How does an antibody grip a surface where acids and bases sit side by side, interrupted by exposed aromatic rings? A charge that suits one neighbor may repel the next, and burying a polar group means giving up its water. That is the challenge of this site on LigA, an NAD(+)-dependent DNA ligase from Bacteroidota.

Target: MNKEELNRALVALIEKKQALHELSYDDARYDDVEEELHDLEDDFNDEYGPFLEEALEKVHNDLNSDTDVLLPTAYLPSSTGGKPSPKEGVWVDSEKYPGKEARITLVPNPTRIVLTVGKSVQQDLWTA

Starting antibody Fv: VH: EVQLVESGGGLIQPGGSLRLSCAASGFRLRVLQDSWVRQAPGKGLEWVSVIAPTRSKNYADSVKGRFTISRDNSKNTLYLQMSSLRAEDTAVYYCARLLESLKEYWGQGTMVTVSS VL: DIQMTQSPFTLSASVGDRVTITCRASQSIDDDVNWYQQKPGKAPKLLIYASDTLQSGVPSRFSGSESGTDFTLTISSLQPEDFATYYCQQDFSPPGTFGQGTKVEIK

Predicted starting complex, target first:
Amino acid sequence: MNKEELNRALVALIEKKQALHELSYDDARYDDVEEELHDLEDDFNDEYGPFLEEALEKVHNDLNSDTDVLLPTAYLPSSTGGKPSPKEGVWVDSEKYPGKEARITLVPNPTRIVLTVGKSVQQDLWTA
Amino acid sequence: EVQLVESGGGLIQPGGSLRLSCAASGFRLRVLQDSWVRQAPGKGLEWVSVIAPTRSKNYADSVKGRFTISRDNSKNTLYLQMSSLRAEDTAVYYCARLLESLKEYWGQGTMVTVSS
Amino acid sequence: DIQMTQSPFTLSASVGDRVTITCRASQSIDDDVNWYQQKPGKAPKLLIYASDTLQSGVPSRFSGSESGTDFTLTISSLQPEDFATYYCQQDFSPPGTFGQGTKVEIK
Repeated sequence: MNKEELNRALVALIEKKQALHELSYDDARYDDVEEELHDLEDDFNDEYGPFLEEALEKVHNDLNSDTDVLLPTAYLPSSTGGKPSPKEGVWVDSEKYPGKEARITLVPNPTRIVLTVGKSVQQDLWTA
Repeated sequence: EVQLVESGGGLIQPGGSLRLSCAASGFRLRVLQDSWVRQAPGKGLEWVSVIAPTRSKNYADSVKGRFTISRDNSKNTLYLQMSSLRAEDTAVYYCARLLESLKEYWGQGTMVTVSS
Repeated sequence: DIQMTQSPFTLSASVGDRVTITCRASQSIDDDVNWYQQKPGKAPKLLIYASDTLQSGVPSRFSGSESGTDFTLTISSLQPEDFATYYCQQDFSPPGTFGQGTKVEIK
């Protein structure tokens, strides 16, 4: 596993996703950018899926979650940097934070899985 | 264009059961969560239930044990199975969808009336 | 459950007025407050999330702020299309509780 290549691929995915989010559905470019994003997602999941799914399975298990583990690309943030939105990330159940929306995001620089619970909790649960 | 369309509302007697559907179309971004929110006639908004793509879910205390939220991803449809209905469940029921872009979309609502 | 106490319940205002609506949380909820606008016979529309961030397409006359457990929606210069009912909602912890609503009416 080449960590630098993984991180660059993750950054490229997030940047394409940002580009798509900036377009309206009736923009002439929307379908082309969406197709490019889906191709990048497919390639990412094919290349890095087995490695990242194992990491995500471990994180879900550590949080004692009975919920489904998704494909790695489902955990992408809305940007490569800046402050996370309170709703960013995939909501999972957590015994550590009962009654709260614990959220999991796959972030770059370096490639890692981050737990977020509101503004007060932000914790790296796994680093590539 | 993006659309959420609720259906399945109607008149039902207390103790009855009803299944609401929310058909989604035109969405191209990942869903962060789907919700049901209700509004009794002339009253404010009341959160009912939420479901994540992981199928994590929560309910308002007033409906716990009686309502079940679910998703059918192959049909792009959100459901609310309601049982043991009471007069206080009378409301317009909305579905809402939060996308990964942090945009939130709502359907038009479907009316549920629980009355003898 | 986290209670969201909204005030006032009804507000009469004229076009051009500065309008302020307040919501108080029963406990600390960070900045996890949404503001919604609802017109008669329509679904709610999200205006502001994370207490002060405008949703895409919302006019800049809308703003949000927080101080401790007090959250405020401000309309700097009321327009005819702004006569509606406004709701705050916390989304810090399920259940995602709404305030009771504030109806903004023509004076």

Every structure and binding effect here is a computational prediction, not a measurement. Numbering runs sequentially along each chain. Antibody residues are marked VH or VL, and all others belong to the target. Each design modifies, and is compared with, the best design so far.

Problem: What do VH L29I, VH E100Y and VL A50W do together?

Solution: Predicted affinity falls sharply. The starting design has VH Leu29 against Leu20 and His21, VH Glu100 paired with Lys17, and VL Ala50 against Pro86. The new one has no reliable pose to show which change is responsible.

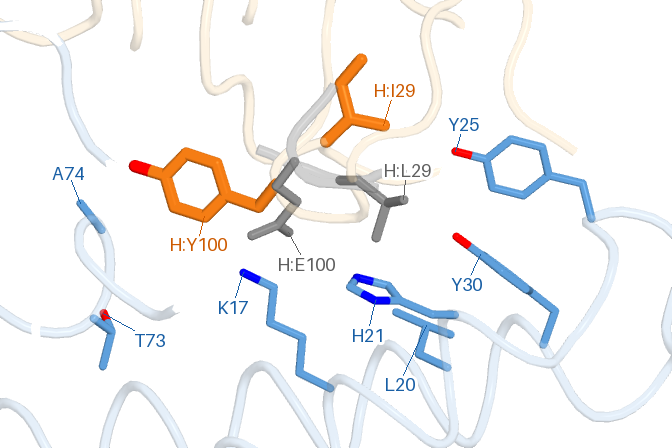
VH E100Y and L29I near Lys17, Leu20 and His21, with old side chains gray, new ones orange and target residues blue. Each close-up shows one of several predicted models, with close polar atoms joined by dashes; the text goes by what most predictions agree on, which may be fewer bonds.

Problem: How does VH S101K fare?

Solution: It is predicted to be very harmful. VH Ser101 rests against His21, and with lysine no convincing complex forms. A long, positive side chain may fit poorly here.

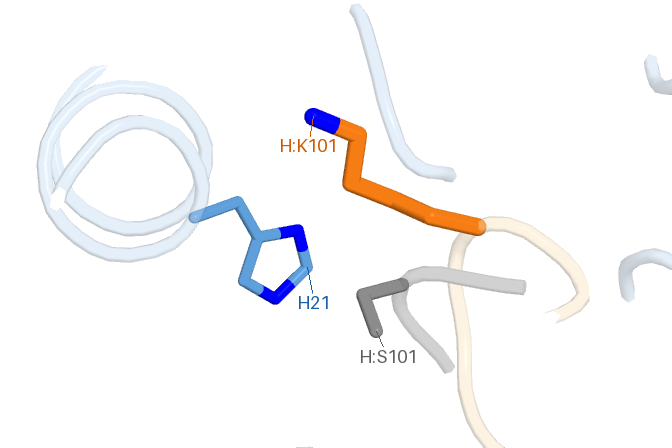
VH S101K beside His21.

Problem: What comes of VL P94F?

Solution: Predicted affinity rises sharply, giving a new best design so far. The proline touches only Glu101. Phenylalanine also reaches Trp91 and Gly99, and its backbone hydrogen-bonds to that of Gly99. The ring probably covers more surface, while replacing proline frees a backbone NH.

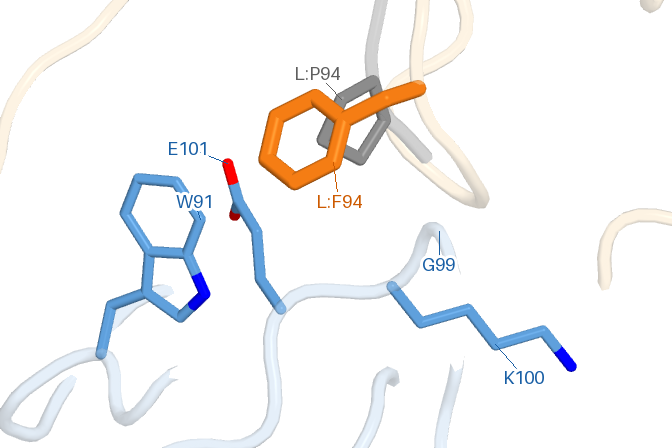
VL P94F with Trp91, Gly99 and Glu101.

Problem: What about VH R28H, VH P53L and VL F94R?

Solution: They are predicted to impair binding severely. VH His28 still lies against Tyr25 and Tyr30 but lacks arginine's salt bridges to Asp31 and Glu34, a plausible cost. VH Leu53 settles against Leu70, and VL Arg94 pairs with Asp93 but leaves Glu101.

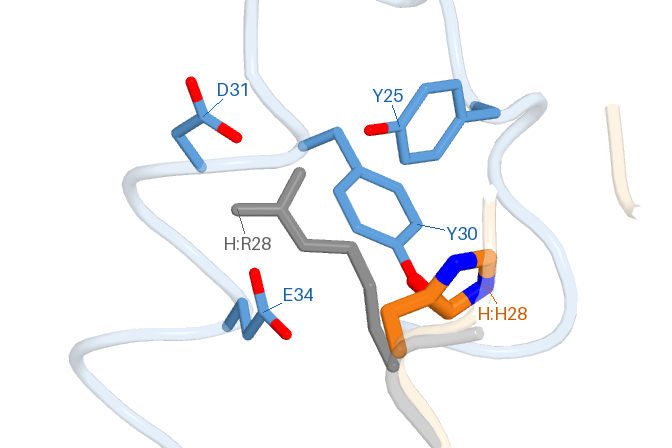
VH R28H with Tyr25, Tyr30, Asp31 and Glu34.

Problem: And VL F94R alone?

Solution: Predicted affinity falls, though less steeply, suggesting that the VH changes add to the previous loss. The arginine keeps contact with Trp91 and pairs with Glu101, but approaches the similarly charged Arg103. A neutral ring seems better suited to these mixed charges.

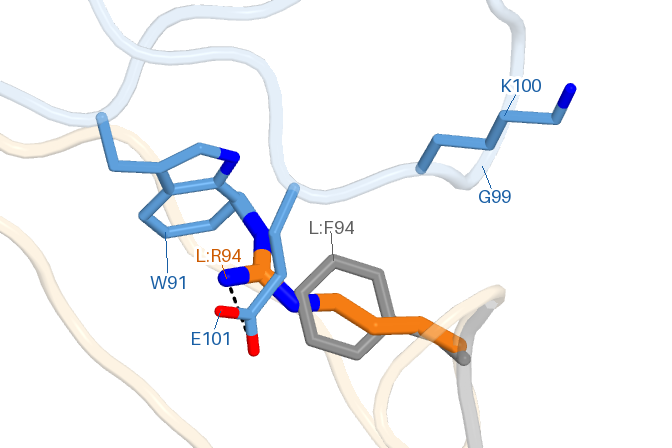
VL F94R with Trp91, Gly99 and Glu101.

Problem: What follows from VH R30N and E100L with VL D31E and Y49V?

Solution: The set is predicted to be harmful. VH Asn30 gives up Glu41, Thr73 and Ala74, VH Leu100 cannot pair with Lys17, and the unchanged VH Arg28 loses its salt bridges. VL Glu31 retains Lys119, while VL Val49 trades Pro86 for Lys87. The lost charge pairs may explain the decline.

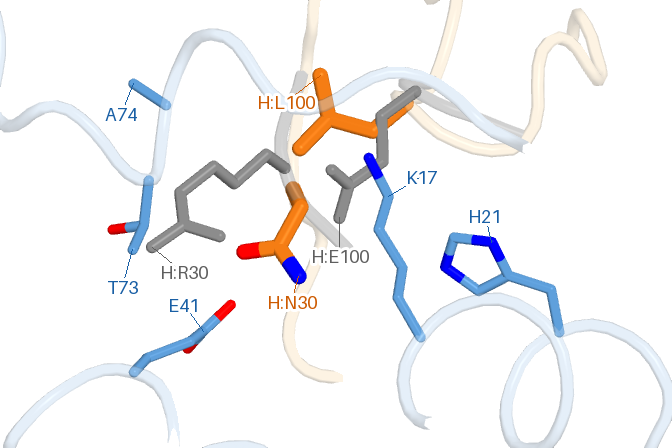
VH E100L and R30N near Lys17, Glu41 and Thr73.

Problem: What is the effect of VH T54L?

Solution: Predicted affinity drops steeply. VH Thr54 touches Leu70 and hydrogen-bonds to the backbones of Asp68 and Trp91. Leucine, which yields no dependable pose, is bulkier and has no hydroxyl, so this spot probably needs a compact polar group.

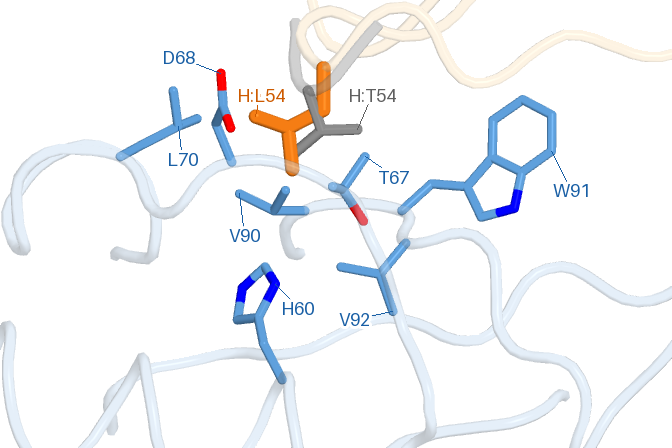
VH T54L among Asp68, Leu70 and Trp91.

Problem: How do VH S56V, L98E and E100I combine with VL D30Q?

Solution: They are predicted to impair binding greatly. The changes replace a serine bonded to the Asp93 backbone, a leucine grazing Lys87, the partner of Lys17 and an aspartate bonded to Ser120. Without a trustworthy pose, the cause stays open.

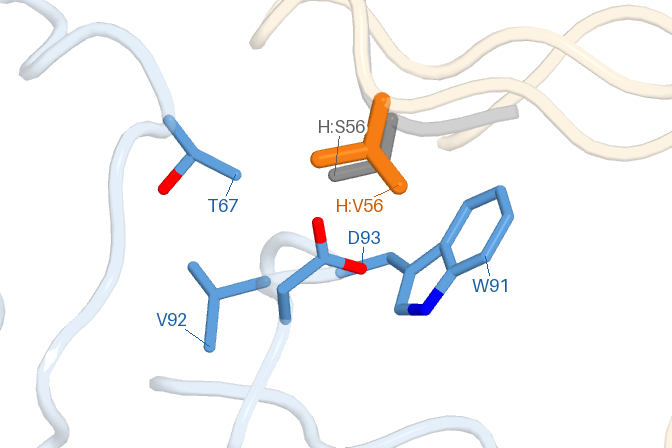
VH S56V near Trp91 and Asp93.

Problem: What happens with VH A52S, P53E, R55Y and S56Q?

Solution: The group is predicted to be harmless, but offers no gain and is not kept. VH Ser52 stays against Trp91, VH Glu53 makes only glancing contact, and VH Tyr55 loses the salt bridge to Asp68. A new hydrogen bond from VH Gln56 to Thr67 may compensate.

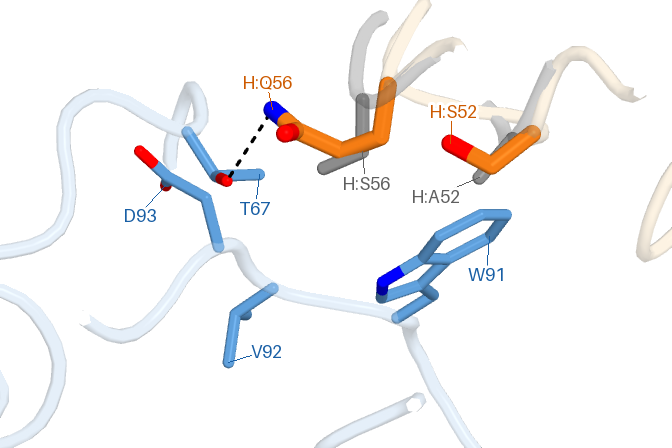
VH S56Q and A52S near Thr67, Trp91 and Asp93.

Problem: Where do VH Q33R, VL D91S and VL G96F lead?

Solution: They are predicted to improve binding, and this becomes the best design so far. VH Arg33 swaps a hydrogen bond with Arg103 for a salt bridge with Glu101, which VL Phe96 also touches. Those gains apparently outweigh the arginine's closeness to Arg103 and the salt bridge to Lys87 lost at VL position 91.

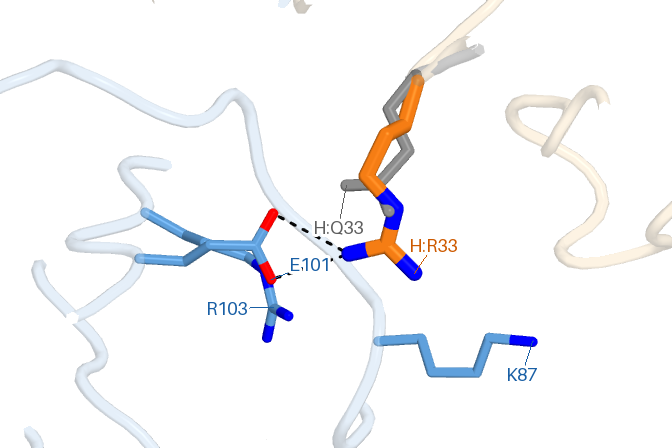
VH Q33R with Lys87, Glu101 and Arg103.

Problem: What of VH L29I and L32A with VL A50K and F94Y?

Solution: Predicted affinity plunges. The original residues lie, respectively, against His21, loosely by Lys87, against Pro86 and against Trp91. The new complex is too uncertain to show which replacement matters.

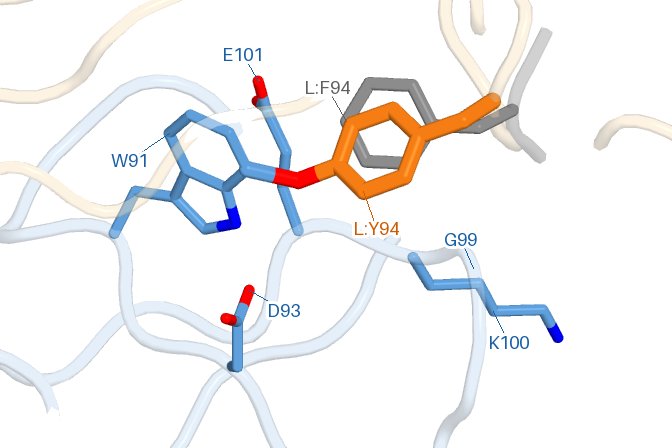
VL F94Y near Trp91, Gly99 and Glu101.

Problem: How does the antibody respond to VH E100N, VL F92Y and VL F94Y?

Solution: The combination is predicted to be very harmful. VH Asn100 touches Lys17 without a salt bridge. VL Tyr92 gains a hydrogen bond to Lys100, and VL Tyr94 gains one to Glu101 while losing packing on both residues. The new bonds may not repay these losses.

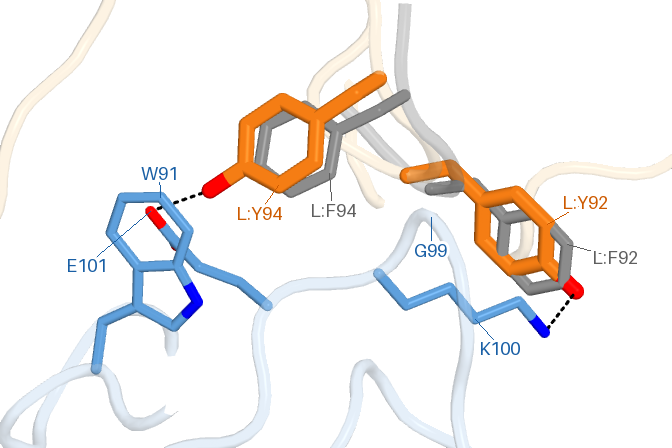
VL F94Y and F92Y with Trp91, Lys100 and Glu101.

Problem: What do VH S56G, VH L102G and VL S93T bring?

Solution: A fall in predicted affinity. VL Thr93 preserves the bond to Gly99, but VH Gly56 only brushes Trp91 and Asp93, and VH Gly102 releases Lys87 and Glu88. The glycines probably leave gaps and loosen their loops.

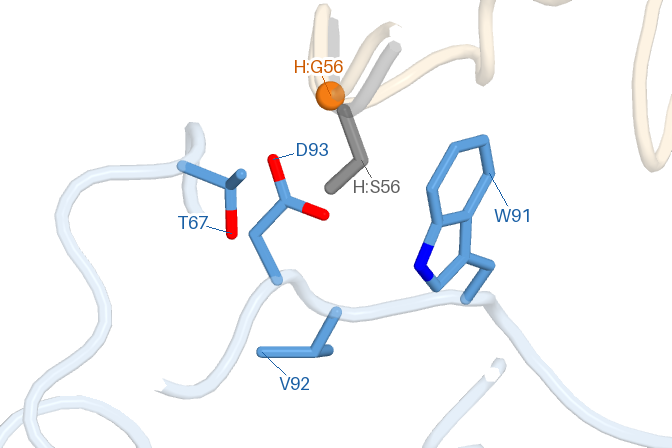
VH S56G near Trp91 and Asp93.

Problem: How about VH R33Y, S101N and L102I with VL F96N?

Solution: This design is predicted to impair binding. VH Asn101 keeps His21, and VH Ile102 keeps Lys87 but not Glu88. VH Tyr33 bonds to Lys87 instead of Glu101, and VL Asn96 scarcely reaches Glu101, so a looser hold on that loop may contribute.

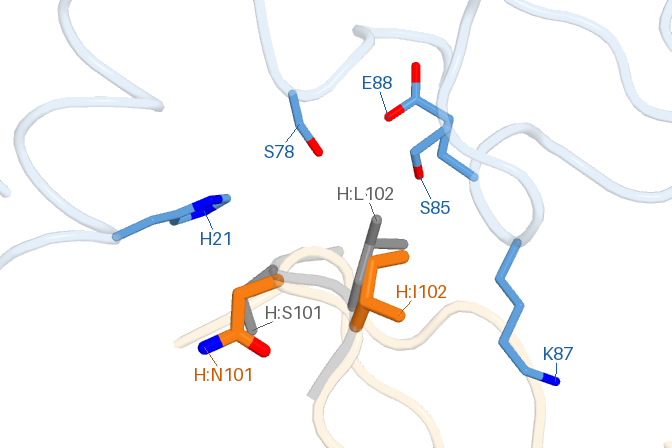
VH L102I and S101N near His21, Lys87 and Glu88.

Problem: What results from VH T54N and S56F with VL D32E and S93F?

Solution: Predicted affinity rises, and all four changes are kept. VH Asn54 preserves threonine's hydrogen bonds and adds one to Thr67. VH Phe56 and VL Phe93 trade hydrogen bonds for packing, the first on Thr67, Trp91 and Val92, the second on Lys100. VL Glu32 reaches Arg103, although it also nears Glu101. VH Arg33 leaves Glu101 for Trp91 and the Lys87 and Gly89 backbones. No single change can claim the gain.

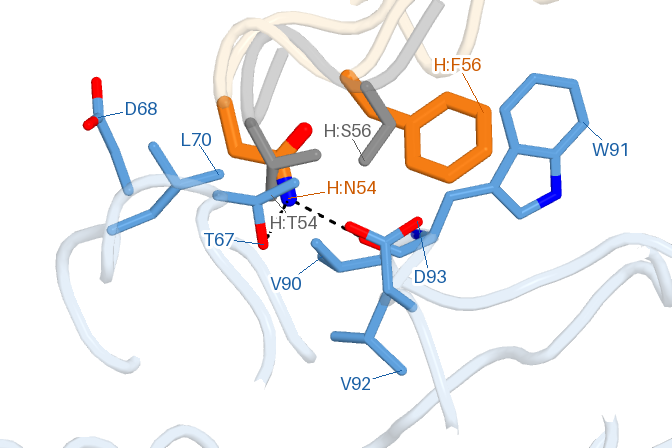
VH T54N and S56F with Thr67, Asp68, Trp91 and Val92.

Problem: What does VH V50K do?

Solution: It is predicted to be harmful. Valine and lysine both touch Trp91, so the contacts say little. Partly burying a charge without a partner is one possible cost.

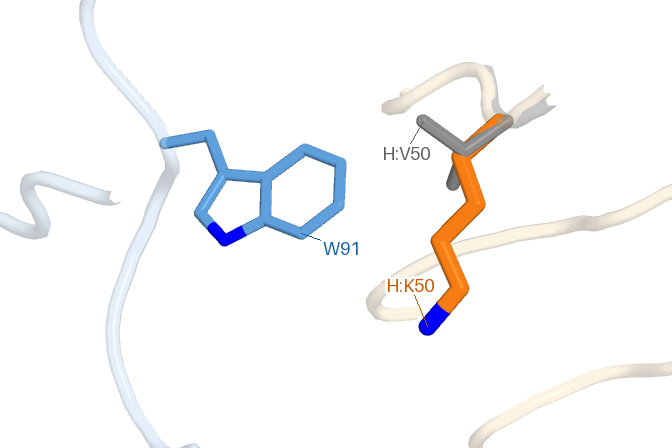
VH V50K beside Trp91.

The best design overall, with predicted affinity far above the start, carries VH Q33R, T54N and S56F and VL D32E, D91S, S93F, P94F and G96F.

Its sequence: VH: EVQLVESGGGLIQPGGSLRLSCAASGFRLRVLRDSWVRQAPGKGLEWVSVIAPNRFKNYADSVKGRFTISRDNSKNTLYLQMSSLRAEDTAVYYCARLLESLKEYWGQGTMVTVSS VL: DIQMTQSPFTLSASVGDRVTITCRASQSIDDEVNWYQQKPGKAPKLLIYASDTLQSGVPSRFSGSESGTDFTLTISSLQPEDFATYYCQQSFFFPFTFGQGTKVEIK

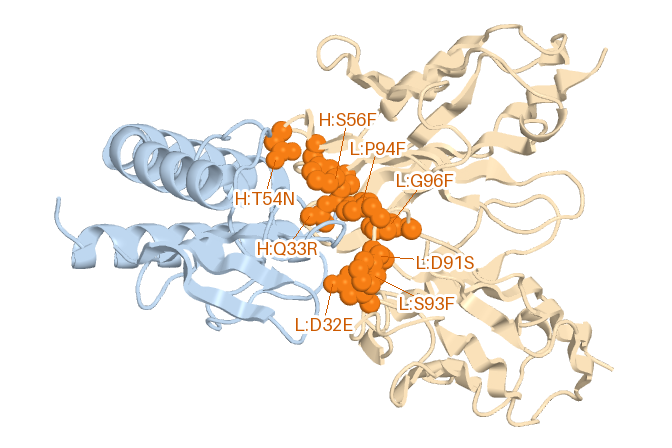
The final complex, with the target pale blue, the antibody pale orange and side chains that differ from the start as orange spheres.

The predictions favor surrounding Trp91 with nonpolar side chains: valine at VH 50 and phenylalanine at VH 56, VL 94 and VL 96. VL Phe94 has the clearest support, having been tested alone. Phenylalanines at VL 92 and 93 cover Lys100, VH Leu102 covers Lys87 and Glu88, and VH Arg33 bonds to the nearby backbone. VH 54 appears to need a compact hydrogen-bonding residue, threonine or asparagine.

Elsewhere, the favored design matches charges: VH Arg28 with Asp31 and Glu34, VH Arg30 with Glu41, VH Glu100 with Lys17, and VL Glu32 with Arg103. These pairings rest on changes made in groups, so their individual worth is less certain. The predictions argue most directly against lysine at VH 50 or 101, leucine at VH 54 and arginine at VL 94.